# Side-chain swaps in a minibinder for a Zea Orphans transcription factor

The starting design is a 72-residue minibinder that lays its second and third helices against an Orphans transcription factor from Zea, or possibly one domain of that protein.

Target sequence: MATQSPHVLVVDHSRVDCLVASIVLNSFNIRVTVAGGAMEALEFLDANNSHVDLILTDYCMPDMTGYDLLREVKESPRLKHIPVVITCTDVIPERIIECFEGGAEEYMIKPLKVSDVPRILSYM

Starting binder: QGVHVTKADMALVRGAFKKRPEAKEFMLNLARQLKKLGASKAEVKELYLKFLKKYAIEAEIELRRENGLPPN

Modelled complex:
């Protein structure tokens, strides 16, 4: 009867933003895995047996940007079906254009709030 | 980069949320949950400042939309 809950991979180097995303998404019965950076996220995606329904990734990460992660995901035949939402602290037109052209579903101002979640669910 | 939070920053945060009671209640509840998960006082202040910025940006976008202007 019951199906497995949706699963979101949260990729962000900020502890506060990861906690917020986890709390908010969990309140909608969404399972969350946290990766502290893009490389950790790719290692999880490469190695895991778990289905990931959406990637929510910060843009501004020190090793590899969220745009770089978006490109890796969308260039992978195995992963390209996974919707990607980019988060950032600011509205930056060049980044917005870049992300949408790269295949992101949305460029969202972080931190995540409850009213953002229906939109996130709609991409899954 | 972390956000420096001053006494003046907290006063600004409180002022910004006076007209948004649902946002204030959400923030207070979220802060309580972060504290239960071990968030420091500095991390809770970071939360407030980040949400102030988010709400300010969203309000600007909405105001532009109401006046027929582009979102940014």
């Amino acid at each position: 009867m019951a199906t497995q809950s949706p699963h979101v991979l949260v990729v962000d180097h900020s502890r506060v933003d990861c906690l917020v995303a986890s709390i908010v998404l969990n309140s909608f019965n969404i399972r969350v895995t946290v990766a502290g950076g893009a490389m950790e996220a790719l290692e999880f995606l490469d190695a895991n047996n778990s289905h990931v329904d959406l990637i929510l990734t910060d843009y501004c990460m020190p090793d590899m940007t969220g745009y770089d992660l978006l490109r890796e995901v969308k260039e992978s035949p195995r992963l390209k079906h996974i919707p990607v939402v980019i988060t950032c602290t600011d509205v930056i037109p060049e980044r917005i254009i870049e992300c949408f052209e790269g295949g992101a579903e949305e460029y969202m101002i972080k931190p995540l709030k409850v009213s953002d979640v229906p939109r996130i669910l709609s991409y899954m | 980069q972390g956000v420096h939070v001053t006494k003046a920053d907290m006063a600004l945060v409180r002022g910004a949320f006076k007209k948004r009671p649902e946002a204030k209640e959400f923030m207070l509840n979220l802060a309580r949950q972060l504290k239960k998960l071990g968030a420091s006082k500095a991390e809770v202040k970071e939360l407030y400042l980040k949400f102030l910025k988010k709400y300010a940006i969203e309000a600007e976008i909405e105001l532009r939309r109401e006046n027929g202007l582009p979102p940014n």

The binder's second helix brings Phe26, Leu30, Gln33, Leu34 and Leu37 onto a nonpolar helical surface that includes target Leu19, Val20, Ile23 and Val24. Its third helix mixes packing with charge pairing, reaching from target Arg15 and Asp17 across to the stretch from Ile109 to Asp116.

All structures and binding outcomes here are computer predictions, not measurements. Each step makes one swap in the parent, meaning the best design so far, and is judged against it.

## Step 1: F51Y

Q: Binder Phe51, in the third helix, rests against target Val20, Pro111, Leu112 and Lys113. What would you anticipate for binding with F51Y?

A: A predicted decline. Tyr51 hydrogen-bonds to the backbone of target Leu112 but leaves Val20 and Lys113. The new bond probably does not repay the lost packing.

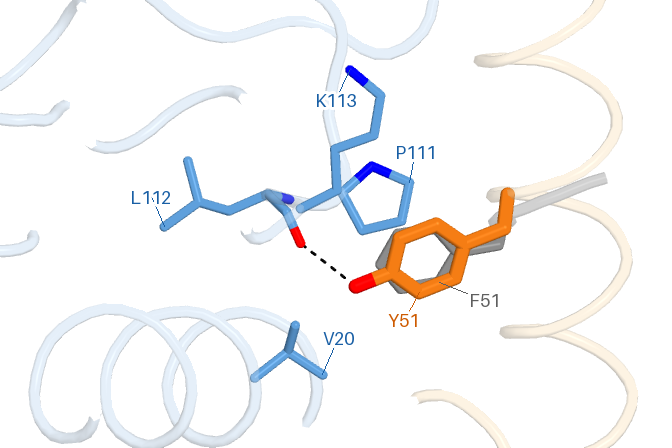
F51Y, with the old side chain in gray, the new one in orange, and target Val20, Pro111, Leu112 and Lys113 in blue. In every panel, a dashed line is a polar contact in that particular model; a bond that most other predictions lack is treated as absent in the text.

## Step 2: L47Y

Q: One turn earlier, binder Leu47 touches target Val16. Is the L47Y variant a weaker or stronger partner?

A: Stronger, by prediction, so L47Y joins the parent. Tyr47 lies against target Val20 and Pro111, suggesting that the larger ring usefully spans the target's helix and neighboring loop. Other contacts shift too: binder Glu46 takes over from Lys50 in hydrogen-bonding to target Ser14.

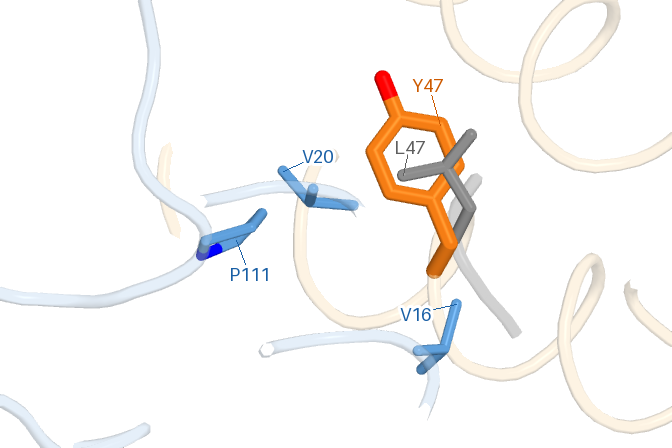
L47Y beside target Val16, Val20 and Pro111.

## Step 3: G38P

Q: Binder Gly38, in the loop between the second and third helices, only grazes target Arg15. Is G38P expected to enhance or reduce affinity?

A: It is expected to reduce it greatly. No reliable bound arrangement emerges. Proline restricts the backbone where glycine is permissive, so it may distort the turn that positions both helices.

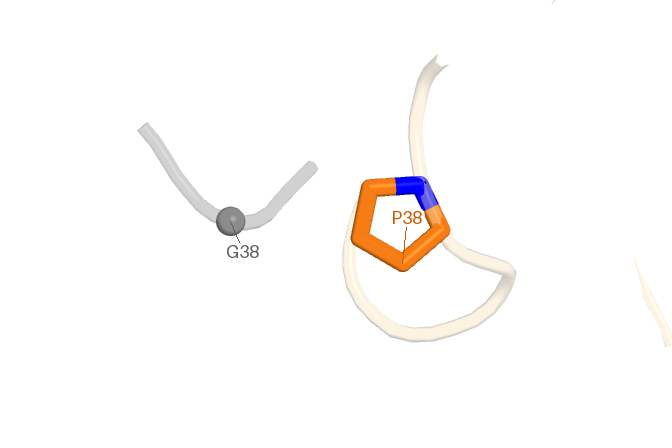
G38P, with the variant laid onto the parent's pose and no target residue near enough to draw.

## Step 4: E43W

Q: Early in the third helix, binder Glu43 forms a salt bridge with target Arg15 and touches Val16. Is binding preserved with E43W?

A: No, predicted binding falls sharply, and the binder's placement becomes uncertain. Tryptophan is bulky and uncharged, making the loss of the charge pair a plausible cause.

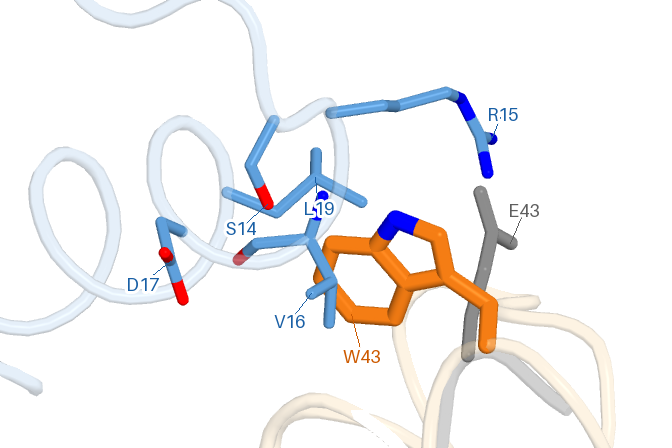
E43W superimposed on the parent's pose, near target Ser14, Arg15, Val16, Asp17 and Leu19.

## Step 5: Q33W

Q: Binder Gln33, in the second helix, leans on target Ile23. If you tried Q33W, what would you expect?

A: A decline in modelled binding. Trp33 hardly meets target Ile23. Although a nonpolar partner might suit tryptophan, its rigid rings apparently cannot settle where flexible glutamine does.

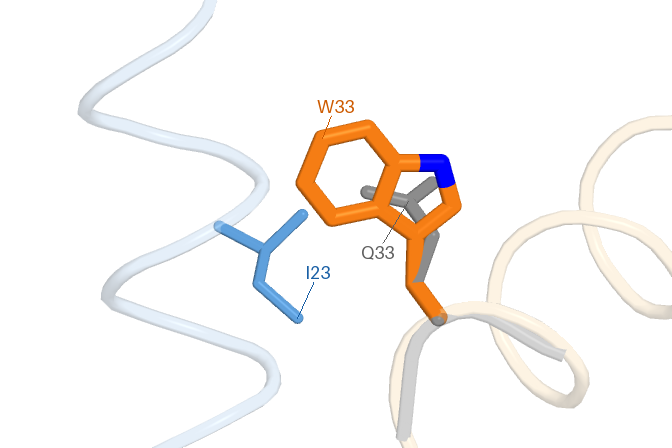
Q33W beside target Ile23.

## Step 6: L34F

Q: Next door, binder Leu34 nestles among target Val16, Leu19 and Val20. Does L34F make a weaker or stronger partner?

A: Weaker, the prediction suggests. Phe34 keeps target Val16 and Leu19 but loses Val20, while binder Leu30 and Gln33 also lose packing. The ring may prop the helices apart.

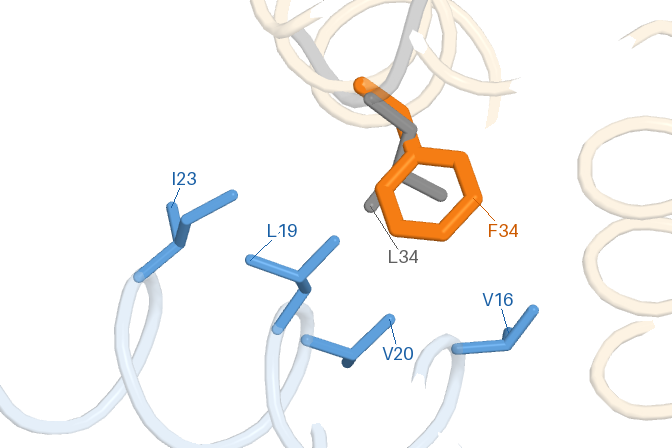
L34F with target Val16, Leu19, Val20 and Ile23.

## Step 7: E46F

Q: Binder Glu46, in the third helix, hydrogen-bonds to target Ser14, touches Val16 and sits near the like-charged Asp17. Should E46F raise or lower affinity?

A: It is expected to lower it substantially. Phe46 finds no lasting contact with the target. Any relief from charge repulsion seems outweighed by losing the hydrogen bond and packing.

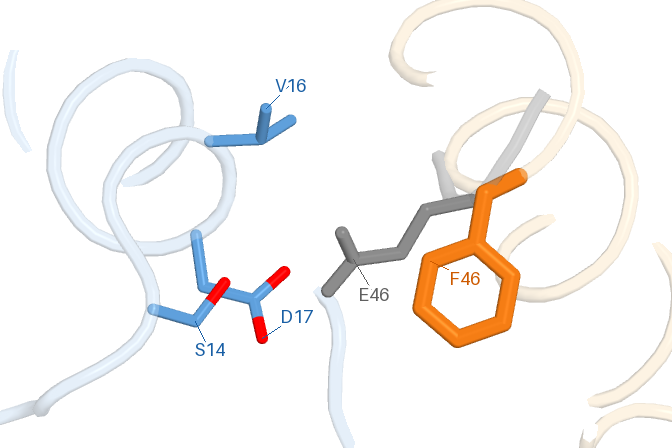
E46F with target Ser14, Val16 and Asp17.

## Step 8: Q1N

Q: Gln1, at the binder's amino terminus, has no persistent contact with the target. Does binding hold up with Q1N?

A: Yes, it is essentially preserved in the prediction. Asn1 is equally unengaged, which probably explains why shortening the side chain matters little. The parent keeps Gln1.

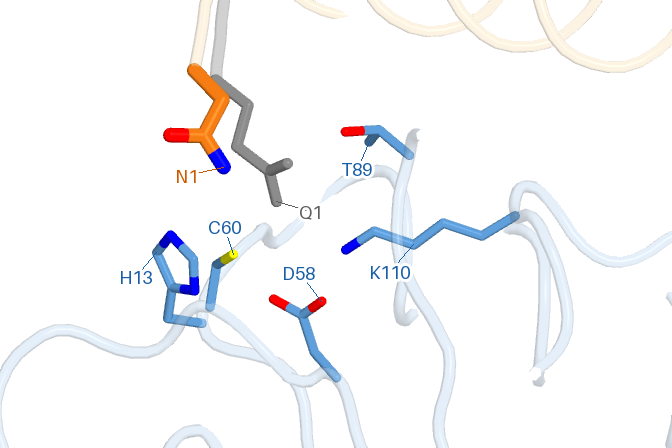
Q1N with target His13, Asp58, Cys60, Thr89 and Lys110.

## Step 9: I57Q

Q: Binder Ile57, farther along the third helix, lightly brushes target Thr89, Asp90, Val91 and Ile109. What would you anticipate from I57Q?

A: A decline in computed binding. Gln57 does settle against target Ile109, so the contacts alone do not explain the result.

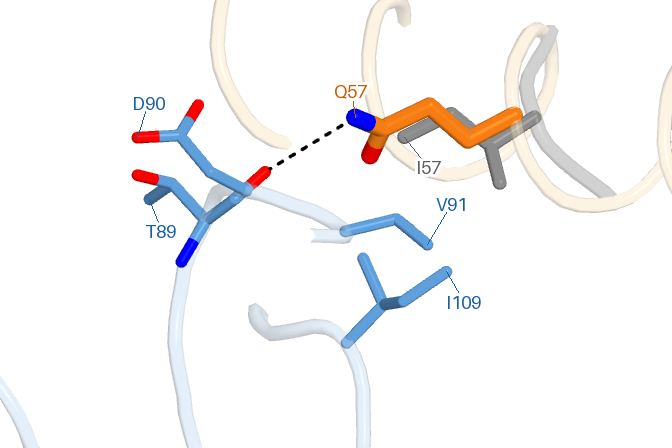
I57Q with target Thr89, Asp90, Val91 and Ile109.

## Step 10: I57K

Q: The target patch that binder Ile57 skims includes the acidic Asp90. Is the I57K variant a weaker or stronger partner?

A: Weaker, as modelled, even though Lys57 forms a salt bridge with target Asp90 and touches Ile109. Perhaps lysine and glutamine both pay for shedding water here.

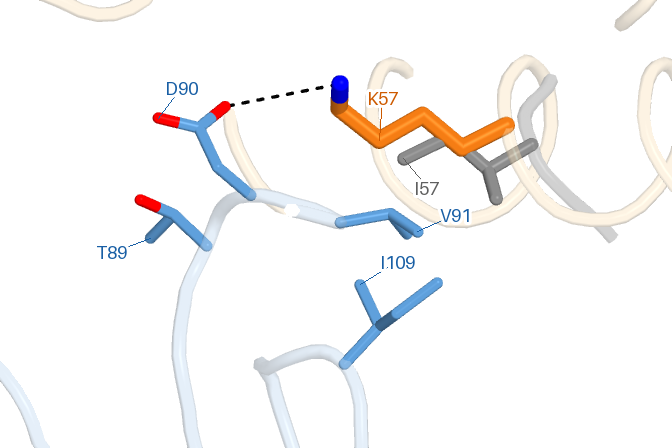
I57K with target Thr89, Asp90, Val91 and Ile109.

## Step 11: E43I

Q: Return to binder Glu43, paired with target Arg15 and resting on Val16. Is E43I expected to be affinity-enhancing or affinity-reducing?

A: Expected to be strongly reducing, with no dependable docking. Isoleucine is much smaller than tryptophan yet fares similarly, pointing to the missing negative charge as the likely common cause.

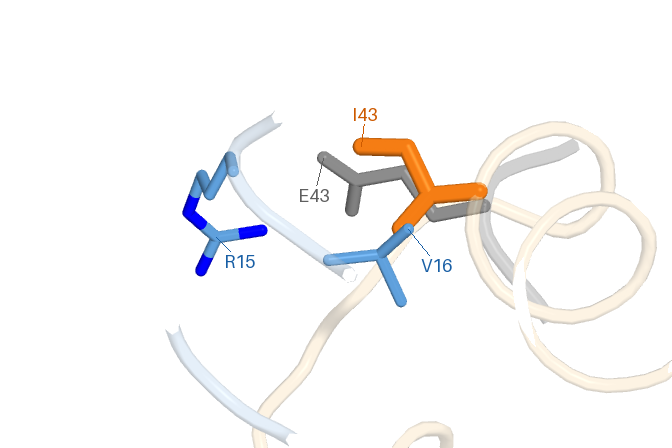
E43I overlaid on the parent's pose, beside target Arg15 and Val16.

## Step 12: K54L

Q: Binder Lys54, in the third helix, lies along target Ile109, Lys110, Pro111 and Lys113. It hydrogen-bonds to the target backbone at Ile109 and Pro111 and pairs with Asp116. Is binding preserved with K54L?

A: No, it is predicted to drop steeply. Leu54 still touches target Pro111 and Lys113, but a hydrocarbon offers neither hydrogen bonds nor a salt bridge. Those polar links probably anchor this part of the helix.

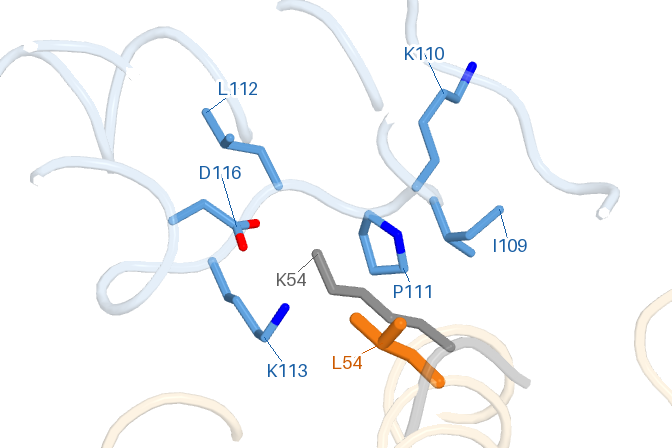
K54L with target Ile109 through Lys113, and Asp116.

## Step 13: L30I

Q: Binder Leu30, in the second helix, contacts target Val20 and Ile23. If you tried L30I, what outcome would you anticipate?

A: A predicted improvement, and the parent now carries L47Y and L30I. Ile30 keeps only target Val20, so the contacts offer no clear reason. Branching closer to the backbone may simply fit better.

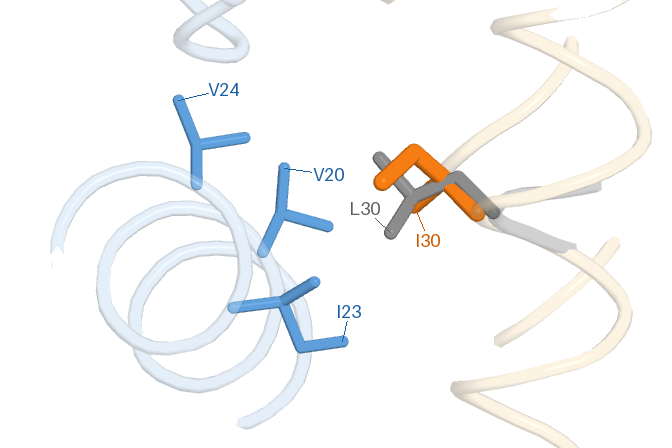
L30I with target Val20, Ile23 and Val24.

## Step 14: F51Y

Q: In this parent, binder Phe51 rests only on target Pro111. Does F51Y make a weaker or stronger partner in this setting?

A: Much weaker, by prediction. Tyr51 hydrogen-bonds to target Asp17 and touches Lys110 and Pro111. Binder Val3, Phe26 and Leu34 lose contacts while other residues gain some. In both settings, accommodating the hydroxyl seems to disturb the fit.

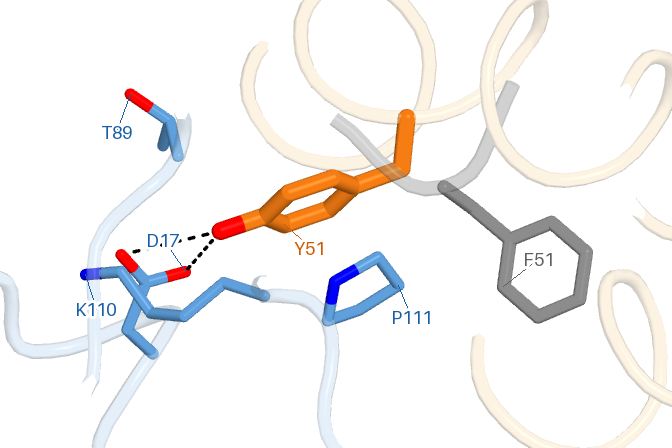
F51Y with target Asp17, Thr89, Lys110 and Pro111.

## Step 15: E46V

Q: Binder Glu46 still hydrogen-bonds to target Ser14 and lies against Val16. Should E46V enhance or reduce affinity?

A: It is expected to reduce it. Val46 makes only glancing contact with target Val16. Like phenylalanine, valine has no side-chain group to bond with target Ser14, which may account for both losses.

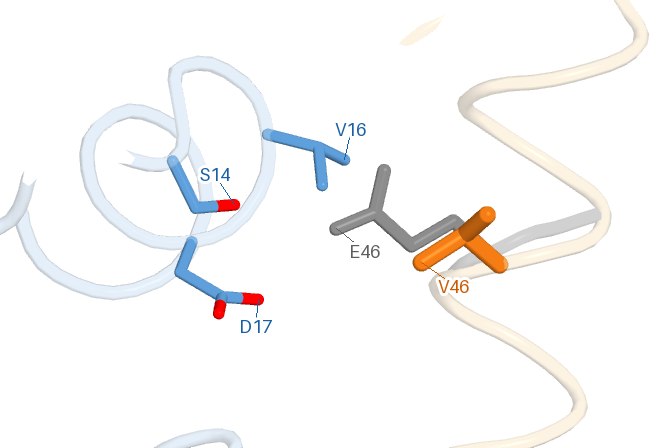
E46V with target Ser14, Val16 and Asp17.

## Step 16: I57V

Q: Binder Ile57 now sits against target Asp90. Is binding preserved when I57V trims away one carbon?

A: No, modelled binding is reduced. Val57 contacts target Ile109 instead. Polarity cannot explain this loss, so isoleucine's size and shape may be what all three replacements lack.

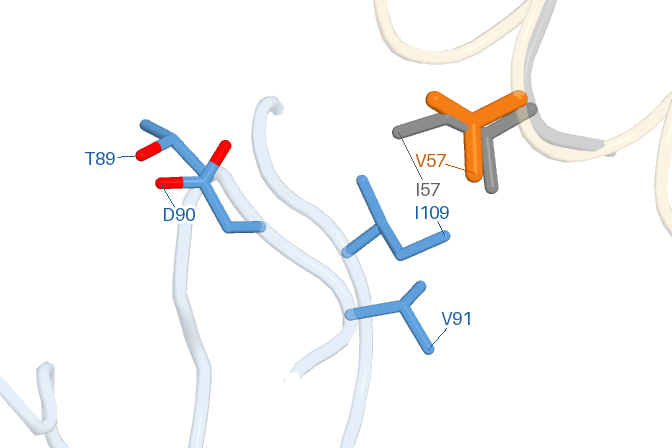
I57V with target Thr89, Asp90, Val91 and Ile109.

## Step 17: Y55I

Q: Binder Tyr55, in the third helix, scarcely reaches target Lys113. What would you expect from Y55I?

A: An improvement in predicted binding, so Y55I joins L47Y and L30I in the parent. Ile55 is just as marginal a contact, but binder Phe51 now meets target Lys113. The benefit may be indirect, with the smaller side chain giving its neighbor room.

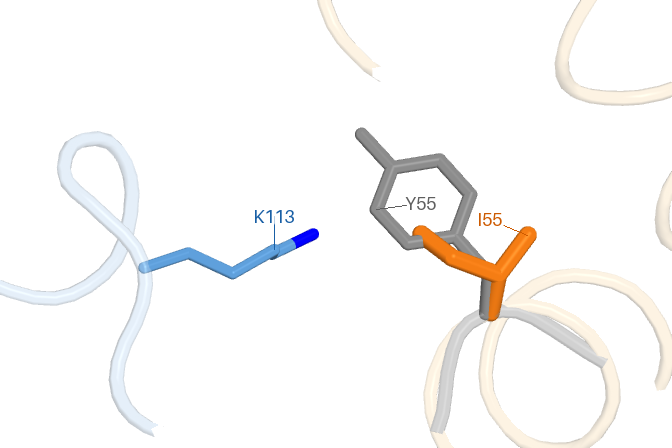
Y55I beside target Lys113.

## Step 18: K54R

Q: Binder Lys54 retains its hydrogen bonds to the backbone of target Ile109 and Pro111 and its salt bridge with Asp116. Is the K54R variant a weaker or stronger partner?

A: Apparently neither, in the prediction, and the parent keeps lysine. Arg54 preserves those polar links, though it lies near the positive target residues Lys113 and Arg119. Set beside leucine, it suggests that a positive hydrogen-bond donor is what matters here.

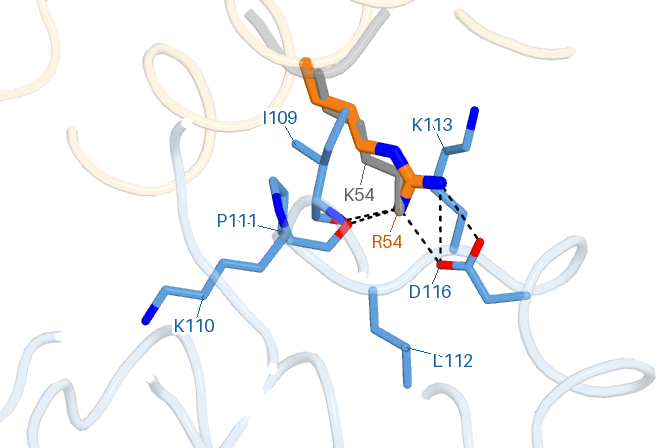
K54R with target Ile109 through Lys113, and Asp116.

## The resulting design

The best design overall carries L30I, L47Y and Y55I, and its predicted binding is far better than that of the start.

Final binder: QGVHVTKADMALVRGAFKKRPEAKEFMLNIARQLKKLGASKAEVKEYYLKFLKKIAIEAEIELRRENGLPPN

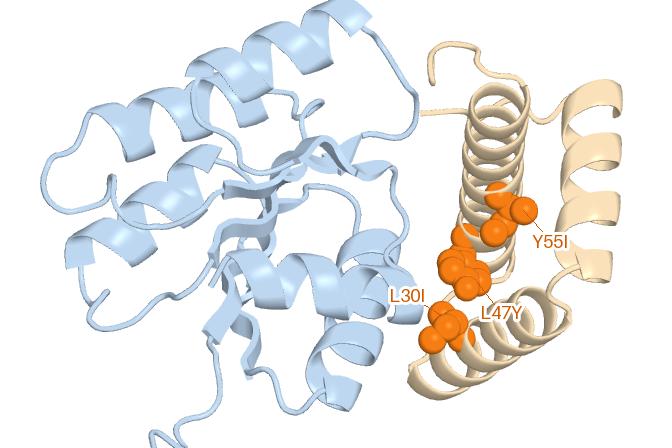
The whole final complex, with the target in pale blue, the binder in pale orange, and side chains that differ from the start as orange spheres.

## What this target wants from a binder

The predictions favor polar anchors along the binder's third helix. Position 43 wants a negative charge facing target Arg15, and position 46 prefers glutamate, which can hydrogen-bond to target Ser14. Position 54 accepts lysine or arginine, reaching target Asp116 and the backbone of Ile109 and Pro111. Every nonpolar replacement tried at these positions lowers predicted binding.

Around those anchors, the predictions favor closely fitted packing. Binder Ile30 and Leu34 cover the target helix around Val20, flanked by binder Gln33 and the untested Phe26 and Leu37. Binder Tyr47 spans target Val20 and Pro111, with binder Phe51 alongside. Isoleucine is the best residue tried at binder positions 55 and 57, and Gly38 is worth keeping in the connecting loop.

The predictions argue against proline in that loop position, aromatic bulk at binder positions 33 and 34, and a hydroxyl on the ring at 51. They also caution against judging a swap by one attractive contact: binder Tyr51 gains a hydrogen bond and Lys57 a salt bridge, yet both are expected to weaken binding.